Design review of a minibinder against the TetP G domain

The site on the tr-type G domain of TetP, a tetracycline resistance protein from Clostridium perfringens, posed a problem of mixed chemistry. Its helices and loops placed valine, isoleucine and leucine side chains among aspartates and glutamates, so a binder had to cover a greasy surface while leaving the neighbouring acids paired or solvated.

Target sequence: KKIINIGIVAHVDAGKTTITENLLYYSGAIKSVGRVDLGNTQTDSMELERKRGITIKSSTISFNWNNVKVNIIDTPGHVDFISEVERSLNSLDGAILVISGVEGIQSQTRILFDTLKELNIPTIIFVNKLDRIGANFNKVFEEIKKNMSNKVVRLQEVYDVGSKAVYIKKLFDTCIINDDAINVLSDLDEAFLERYIGGIEPDKEEIQEKLSLYAREGSLYPVFCGAAAIGLGIEDLLDGICSYFPFASND

Starting binder, a 64-residue helical design: MSEEERRLRAQLEALKAEVKRLRREAERRGASPETLREIEAEGQALFIALMGRLIAAERRRRRR

Co-folded model of the target and the binder:
């Protein structure tokens, strides 16, 4: 009934395919992840086809989360289909921009972000690969603020970055006021700023509601993080899709 | 359709042709699968950027 059409875009090798597979896996749309990572055998493709009626290779991929149907709109892998890419971009309610926690912002990252911003497509940023040696979430976040947009809000704290022991905590679950949220909301919302300057502490629910409002209109960019290859951060990203993207209109 | 939209569509067709040419040339020279993927990925990013500009121009024309 409620539908969100999303695109997933990334610089090459930032993990777009792995994130797509994990969204499907953690939402229950498929039973196994990593067939490609494990050197795929033909015996397992029959179970995926039988159980969900979904093929990972399909041009239309769907899953359900929190009573929302989410369609992943494939952006063609080559430029032969100009009309299909145009239709895909015009149909997006939101986009996930994937950035490597190891490499940070790369040339295609900025091009993709600038295009999403020009089209006013609500965008969630996902900083991936935090389990990898050399990953540094805080460094990448500062690069995003400096080089892409200062309207970015971290929604998680991450620990033990750069190892398989990496883990995350949601900032709103800790009852700690989110400084990124306060700063960005104060810039966007004059009434919020006036209350904050006047000493009125914003409560958690007000902050969450305003973050969703402004994210859905493309005015700020929620930043999630994780390591898709080990499933870290995927359920939080699923929640974020439902919270920060507008629903598709009945077209 | 505006003159800007026509120019952007021509640029998209030119980019499409250029990516095909580069890919064929690389294949002829025995380029690695990784090199072929890089040509495709860079082409895709530029294609998406041009398409974004075309969609934005179409939206501006409709609002005028």
């Amino acid at each position: 009934k409620k539908i969100i059409n999303i695109g997933i875009v990334a610089h090459v090798d930032a993990g777009k395919t792995t994130i797509t597979e994990n969204l499907l896996y953690y939402s229950g749309a498929i039973k196994s992840v990593g067939r490609v990572d494990l050197g795929n055998t033909q015996t397992d493709s029959m179970e995926l086809e039988r159980k969900r009626g979904i093929t990972i290779k399909s041009s239309t991929i769907s899953f359900n989360w929190n009573n929302v149907k989410v369609n992943i709109i494939d952006t063609p892998g080559h430029v032969d289909f100009i009309s299909e890419v145009e239709r895909s971009l015009n149909s997006l309610d939101g986009a996930i921009l994937v950035i490597s926690g190891v490499e940070g912002i790369q040339s295609q990252t900025r091009i993709l972000f600038d295009t999403l911003k020009e089209l006013n497509i609500p965008t969630i940023i996902f900083v991936n690969k935090l389990d990898r040696i050399g990953a540094n979430f805080n460094k990448v976040f500062e690069e995003i603020k400096k080089n892409m947009s200062n309207k970015v809000v971290r929604l998680q704290e991450v620990y033990d970055v750069g190892s398989k022991a990496v883990y995350i905590k949601k900032l709103f679950d800790t009852c700690i006021i989110n400084d990124d949220a306060i700063n960005v909301l104060s810039d966007l919302d004059e009434a919020f700023l006036e209350r904050y300057i006047g000493g009125i502490e914003p409560d958690k629910e007000e902050i969450q509601e305003k973050l969703s409002l402004y994210a859905r209109e493309g005015s700020l960019y929620p930043v999630f993080c994780g390591a898709a290859a080990i499933g870290l951060g995927i359920e939080d990203l699923l929640d974020g899709i439902c919270s920060y993207f507008p629903f598709a209109s009945n077209d | 359709m505006s003159e800007e939209e026509r120019r952007l569509r021509a640029q998209l067709e030119a980019l499409k042709a250029e990516v095909k040419r580069l890919r064929r040339e690389a294949e002829r020279r025995g380029a690695s699968p990784e090199t072929l993927r890089e040509i495709e990925a860079e082409g895709q990013a530029l294609f998406i950027a041009l398409m974004g500009r075309l969609i934005a121009a179409e939206r501006r024309r409709r609002r005028r």

All structures and outcomes described here came from computation, and none was measured experimentally. Each mutant was compared with the parent sequence, meaning the best design up to that point.

The mutant combining Leu12 to Phe with Arg59 to Tyr was predicted to be strongly affinity-lowering. In the parent sequence, Leu12 on the first helix grazed the target's Ile82, and Arg59 on the second hydrogen-bonded to the backbone of the target's Leu119. The mutant could not be placed reliably, so neither aromatic substitution could be singled out. Both were dropped.

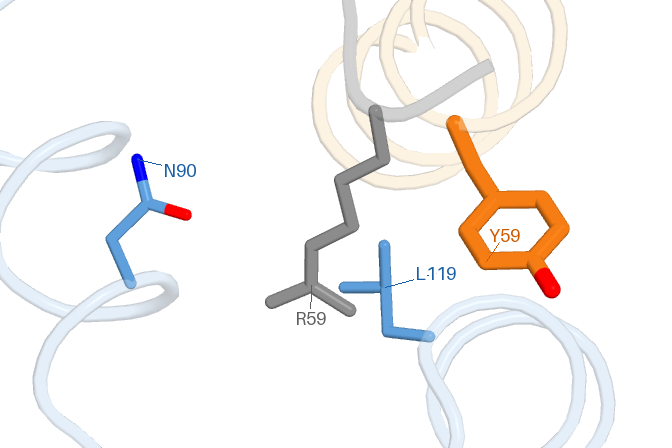
Arg59 to Tyr is laid onto the parent pose near target Asn90 and Leu119, with the old side chain gray, the new one orange and target residues blue. Each close-up shows one of several predicted models, with close polar atoms joined by dashes; a bond that most other predictions lack is treated as absent in the text.

With Arg9 to Leu and Ala49 to Ile, the binder was expected to bind far less avidly. Arg9 had formed a salt bridge with the target's Glu86, while Ala49 lay just within reach of its Ile111 and Thr115. Lost charge pairing or crowding by the branched isoleucine may have contributed, but no dependable complex emerged to distinguish them.

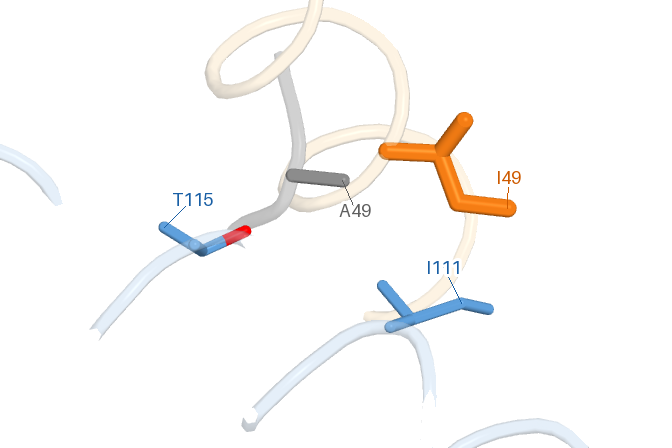
Ala49 to Ile is shown with target Ile111 and Thr115.

With Lys16 to Asn in place, predicted binding stayed about the same. The lysine had rested against the target's loop residues Val79 and Asp80, hydrogen-bonding to the Asp80 backbone. Asparagine instead met His78 and bonded to the Val79 backbone, apparently a fair exchange, although the binder's Ile48 lost touch with target Thr75. The lysine was retained.

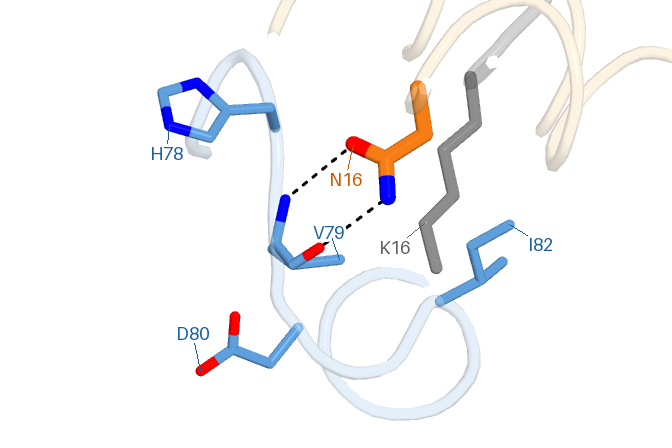
Lys16 to Asn is shown with target His78, Val79, Asp80 and Ile82.

Glu38 to His was computed to be affinity-enhancing. The glutamate, on the second helix, had no consistent partner, whereas histidine lay against the target's Val12 and hydrogen-bonded to its Asp13. A ring that can donate a hydrogen bond probably suited this partly greasy, partly acidic loop better than a carboxylate did. This mutant became the parent sequence.

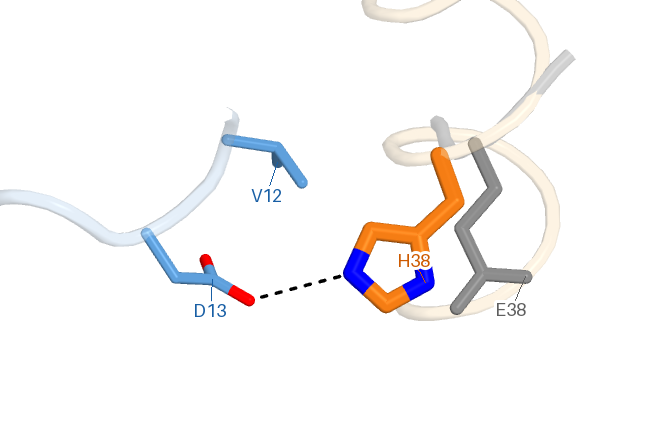
Glu38 to His is shown with target Val12 and Asp13.

With Ile55 to Val, the binder was predicted to bind less avidly. Isoleucine had spanned the target's helical residues Glu86, Leu89, Asn90 and Leu119, but valine reached only Leu119, suggesting that it was too short. The binder also lost the His38 hydrogen bond to target Asp13 and the Met51 contact with target Leu89.

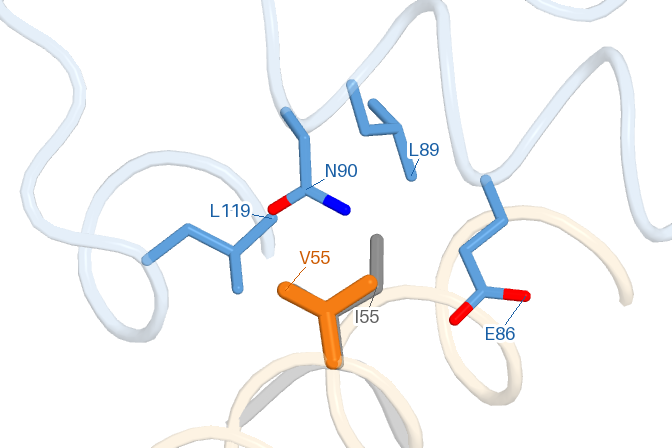
Ile55 to Val is shown with target Glu86, Leu89, Asn90 and Leu119.

With Ala45 to Lys in place, modelled binding was far worse. The alanine had sat directly against the target's Gln108. A long, charged side chain plausibly had no room there, though the mutant gave no trustworthy arrangement in which to check this.

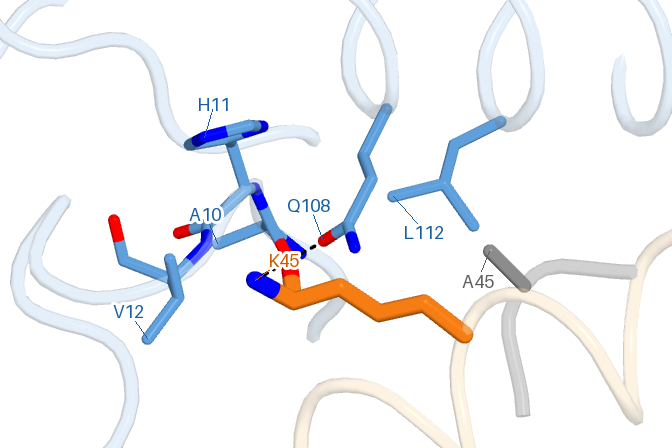
Ala45 to Lys is shown with target Ala10, His11, Val12, Gln108 and Leu112.

Ala56 to Pro was predicted to lower affinity sharply. Alanine had touched the target's Glu118, and the mutant had no well-defined position on the target. Proline lacks the amide hydrogen needed within a helix, so it probably distorted the stretch that also carries the binder's Ile55 and Arg59.

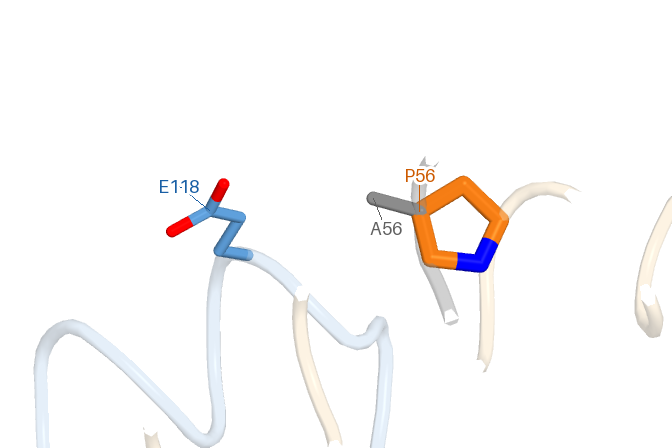
Ala56 to Pro is shown with target Glu118.

With Arg9 to Glu, the binder was expected to hold the target less tightly. The salt bridge to target Glu86 disappeared, and the new glutamate found no lasting partner. The binder's Leu12 and Glu13 also lost contact with target Ile82, suggesting that the charge pair had helped hold this part of the first helix in place.

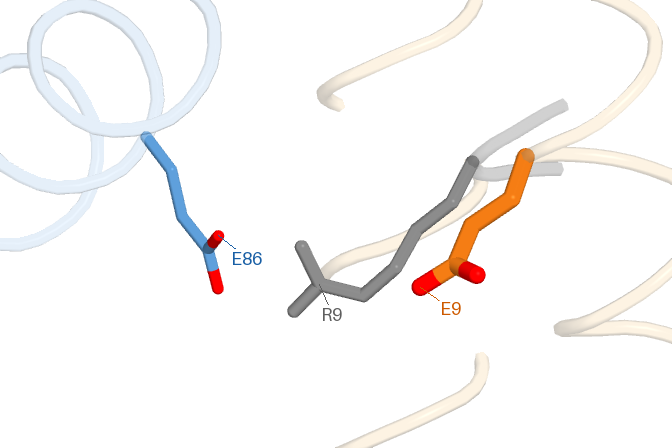
Arg9 to Glu is shown with target Glu86.

With Ile55 to Leu in place, computed binding was worse. Leucine reached the same target residues as isoleucine: Glu86, Leu89, Asn90 and Leu119. Elsewhere, the binder's Lys16 traded its bond to the target's Asp80 backbone for contact with Val79, and the binder's Glu34 no longer lay near the like-charged target Asp13. These changes did not clearly explain the loss, which may reflect a preference for isoleucine's shape.

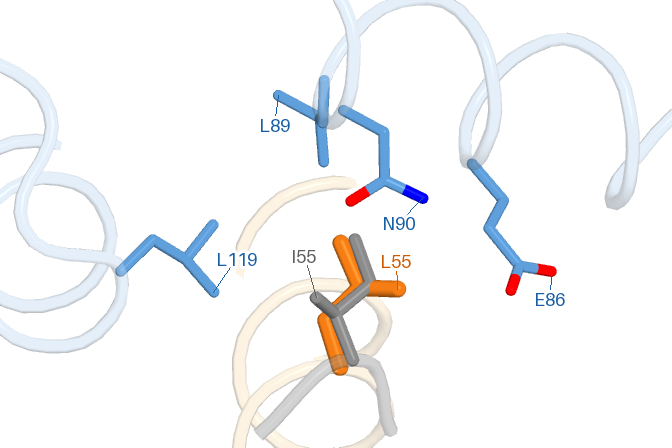
Ile55 to Leu is shown with target Glu86, Leu89, Asn90 and Leu119.

Glu42 to Thr was modelled as affinity-preserving. Glutamate had only brushed the target's Gln108, while threonine hydrogen-bonded to it. Such a bond may do little more than replace one made with water, and the mutation was not carried forward.

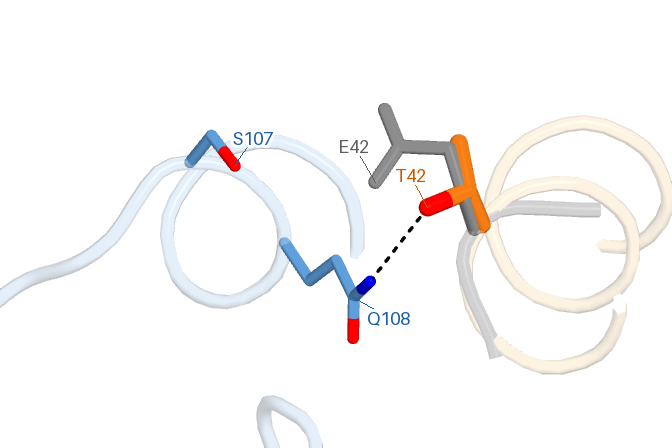
Glu42 to Thr is shown with target Ser107 and Gln108.

With Glu58 to Tyr, the binder was predicted to bind much less avidly. Glu58, late in the second helix, had stood close to the target's Glu86, so removing its charge should have eased a repulsion. The mutant yielded no credible complex, however, and the contacts left the result unexplained.

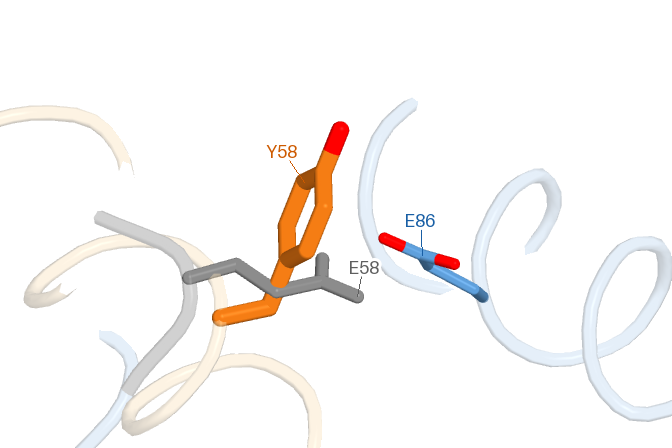
Glu58 to Tyr is shown with target Glu86.

With Glu40 to Gln and Ile48 to Asn in place, predicted binding was far worse. Glu40 had made no regular contact, whereas Ile48 had nestled against the target's Leu112. Putting a polar amide on that hydrophobic patch seemed the likelier cause, but the mutations were not separated and the mutant's placement was uncertain.

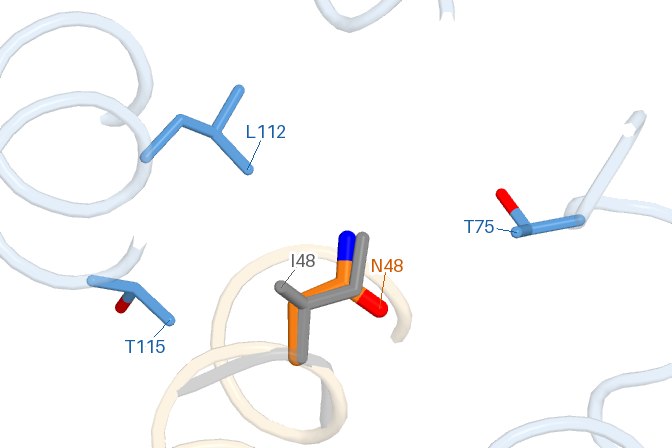
Ile48 to Asn is laid onto the parent pose near target Thr75, Leu112 and Thr115.

Ile55 to Asp was computed to be severely affinity-lowering. No reliable bound structure emerged, but in isoleucine's place a carboxylate would face the target's Leu89 and Leu119 and approach its acidic Glu86. Together with the valine and leucine mutants, this suggested that position 55 depended on hydrophobicity first, and then on size and shape.

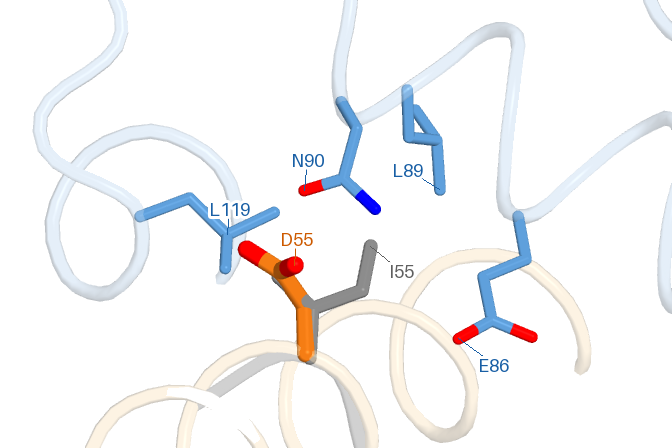
Ile55 to Asp is laid onto the parent pose near target Glu86, Leu89, Asn90 and Leu119.

With Ala49 to Asn, the binder was expected to bind much as before. Where alanine had scarcely reached the target's Ile111 and Thr115, asparagine leaned on the former and hydrogen-bonded to the latter. There appeared to be room for a larger residue, though the cost of desolvating the amide may have cancelled any gain. The parent sequence was unchanged.

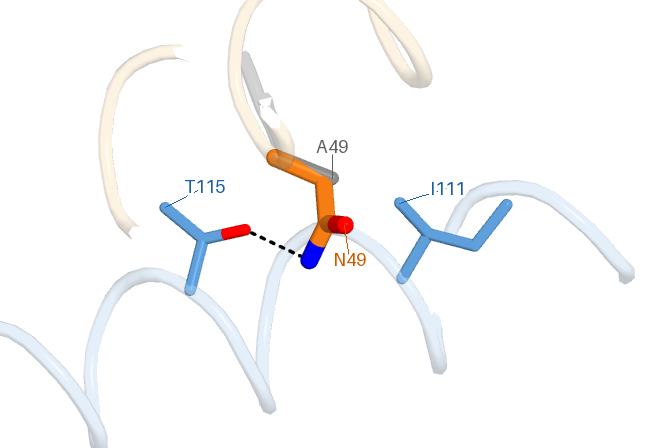
Ala49 to Asn is shown with target Ile111 and Thr115.

With Gln44 to Val in place, modelled binding was far better. Glutamine, on the second helix, had lain against the target's loop at Pro76, while valine settled against Gly77. Glycine leaves the backbone exposed, and a compact nonpolar side chain plausibly fitted there without burying an amide or restraining a flexible chain. Although the binder's Leu12 lost contact with target Ile82, this mutant became the parent sequence, with His38 retained.

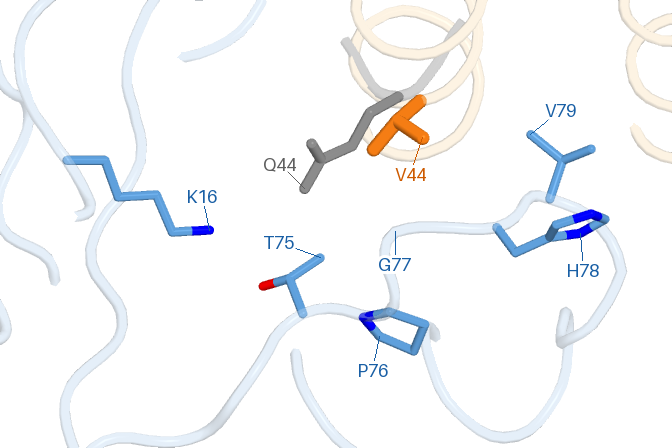
Gln44 to Val is shown with target Lys16, Thr75, Pro76, Gly77, His78 and Val79.

The mutant combining Phe47 to Leu with Ala49 to Met was predicted to be affinity-enhancing. Leucine kept the phenylalanine's contacts with target Val79, Ile82 and Val85, and methionine extended onto target Ile111. The binder's Leu12 regained target Ile82, its Glu40 bonded to the target's Val79 backbone, and its Ile48 reached target Thr115, while its Arg59 lost a hydrogen bond to target Asn90. Trimming one side chain and lengthening the other may have seated the helix better, but neither could be credited alone. Both were kept.

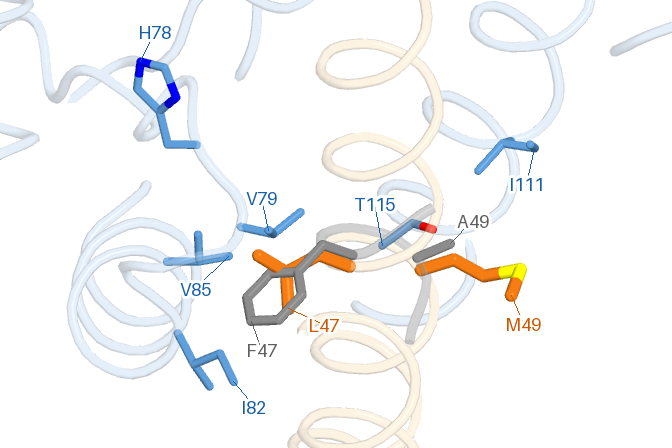
Phe47 to Leu and Ala49 to Met are shown with target His78, Val79, Ile82, Val85, Ile111 and Thr115.

The best design overall carried His38, Val44, Leu47 and Met49. Its interface was modelled with confidence, and it was predicted to bind far better than the starting design.

Final sequence: MSEEERRLRAQLEALKAEVKRLRREAERRGASPETLRHIEAEGVALLIMLMGRLIAAERRRRRR

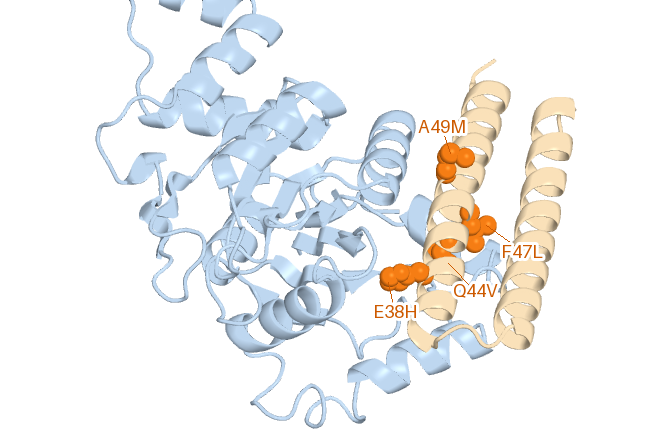
The final complex is shown with the target pale blue, the binder pale orange and the side chains changed from the start as orange spheres.

For this target, the predictions favored a hydrophobic face on the binder's second helix. A compact valine at 44 suited the target loop at Gly77 and His78. The binder's Leu47 and Met51 covered the target's nonpolar residues from Val79 to Leu89, while its Ile48 and Met49 covered target Ile111, Leu112 and Thr115. At position 55, facing target Leu89, Asn90 and Leu119, isoleucine was preferred to every replacement tried, and alanine served at the close approaches of 45 and 56.

Around that face, the favored design supplied partners for the target's acids: Arg9 for Glu86, Lys20 for Asp80, and Arg37 and His38 for Asp13. Added hydrogen bonds from binder positions 42 and 49 brought no predicted gain. The predictions argued against an acid at 9 or 55, lysine at 45, proline at 56 and tyrosine at 58. Less certainly, since the evidence came from double mutants, they also disfavored a polar residue at 48, aromatics at 12 and 59 together, and Leu9 combined with Ile49.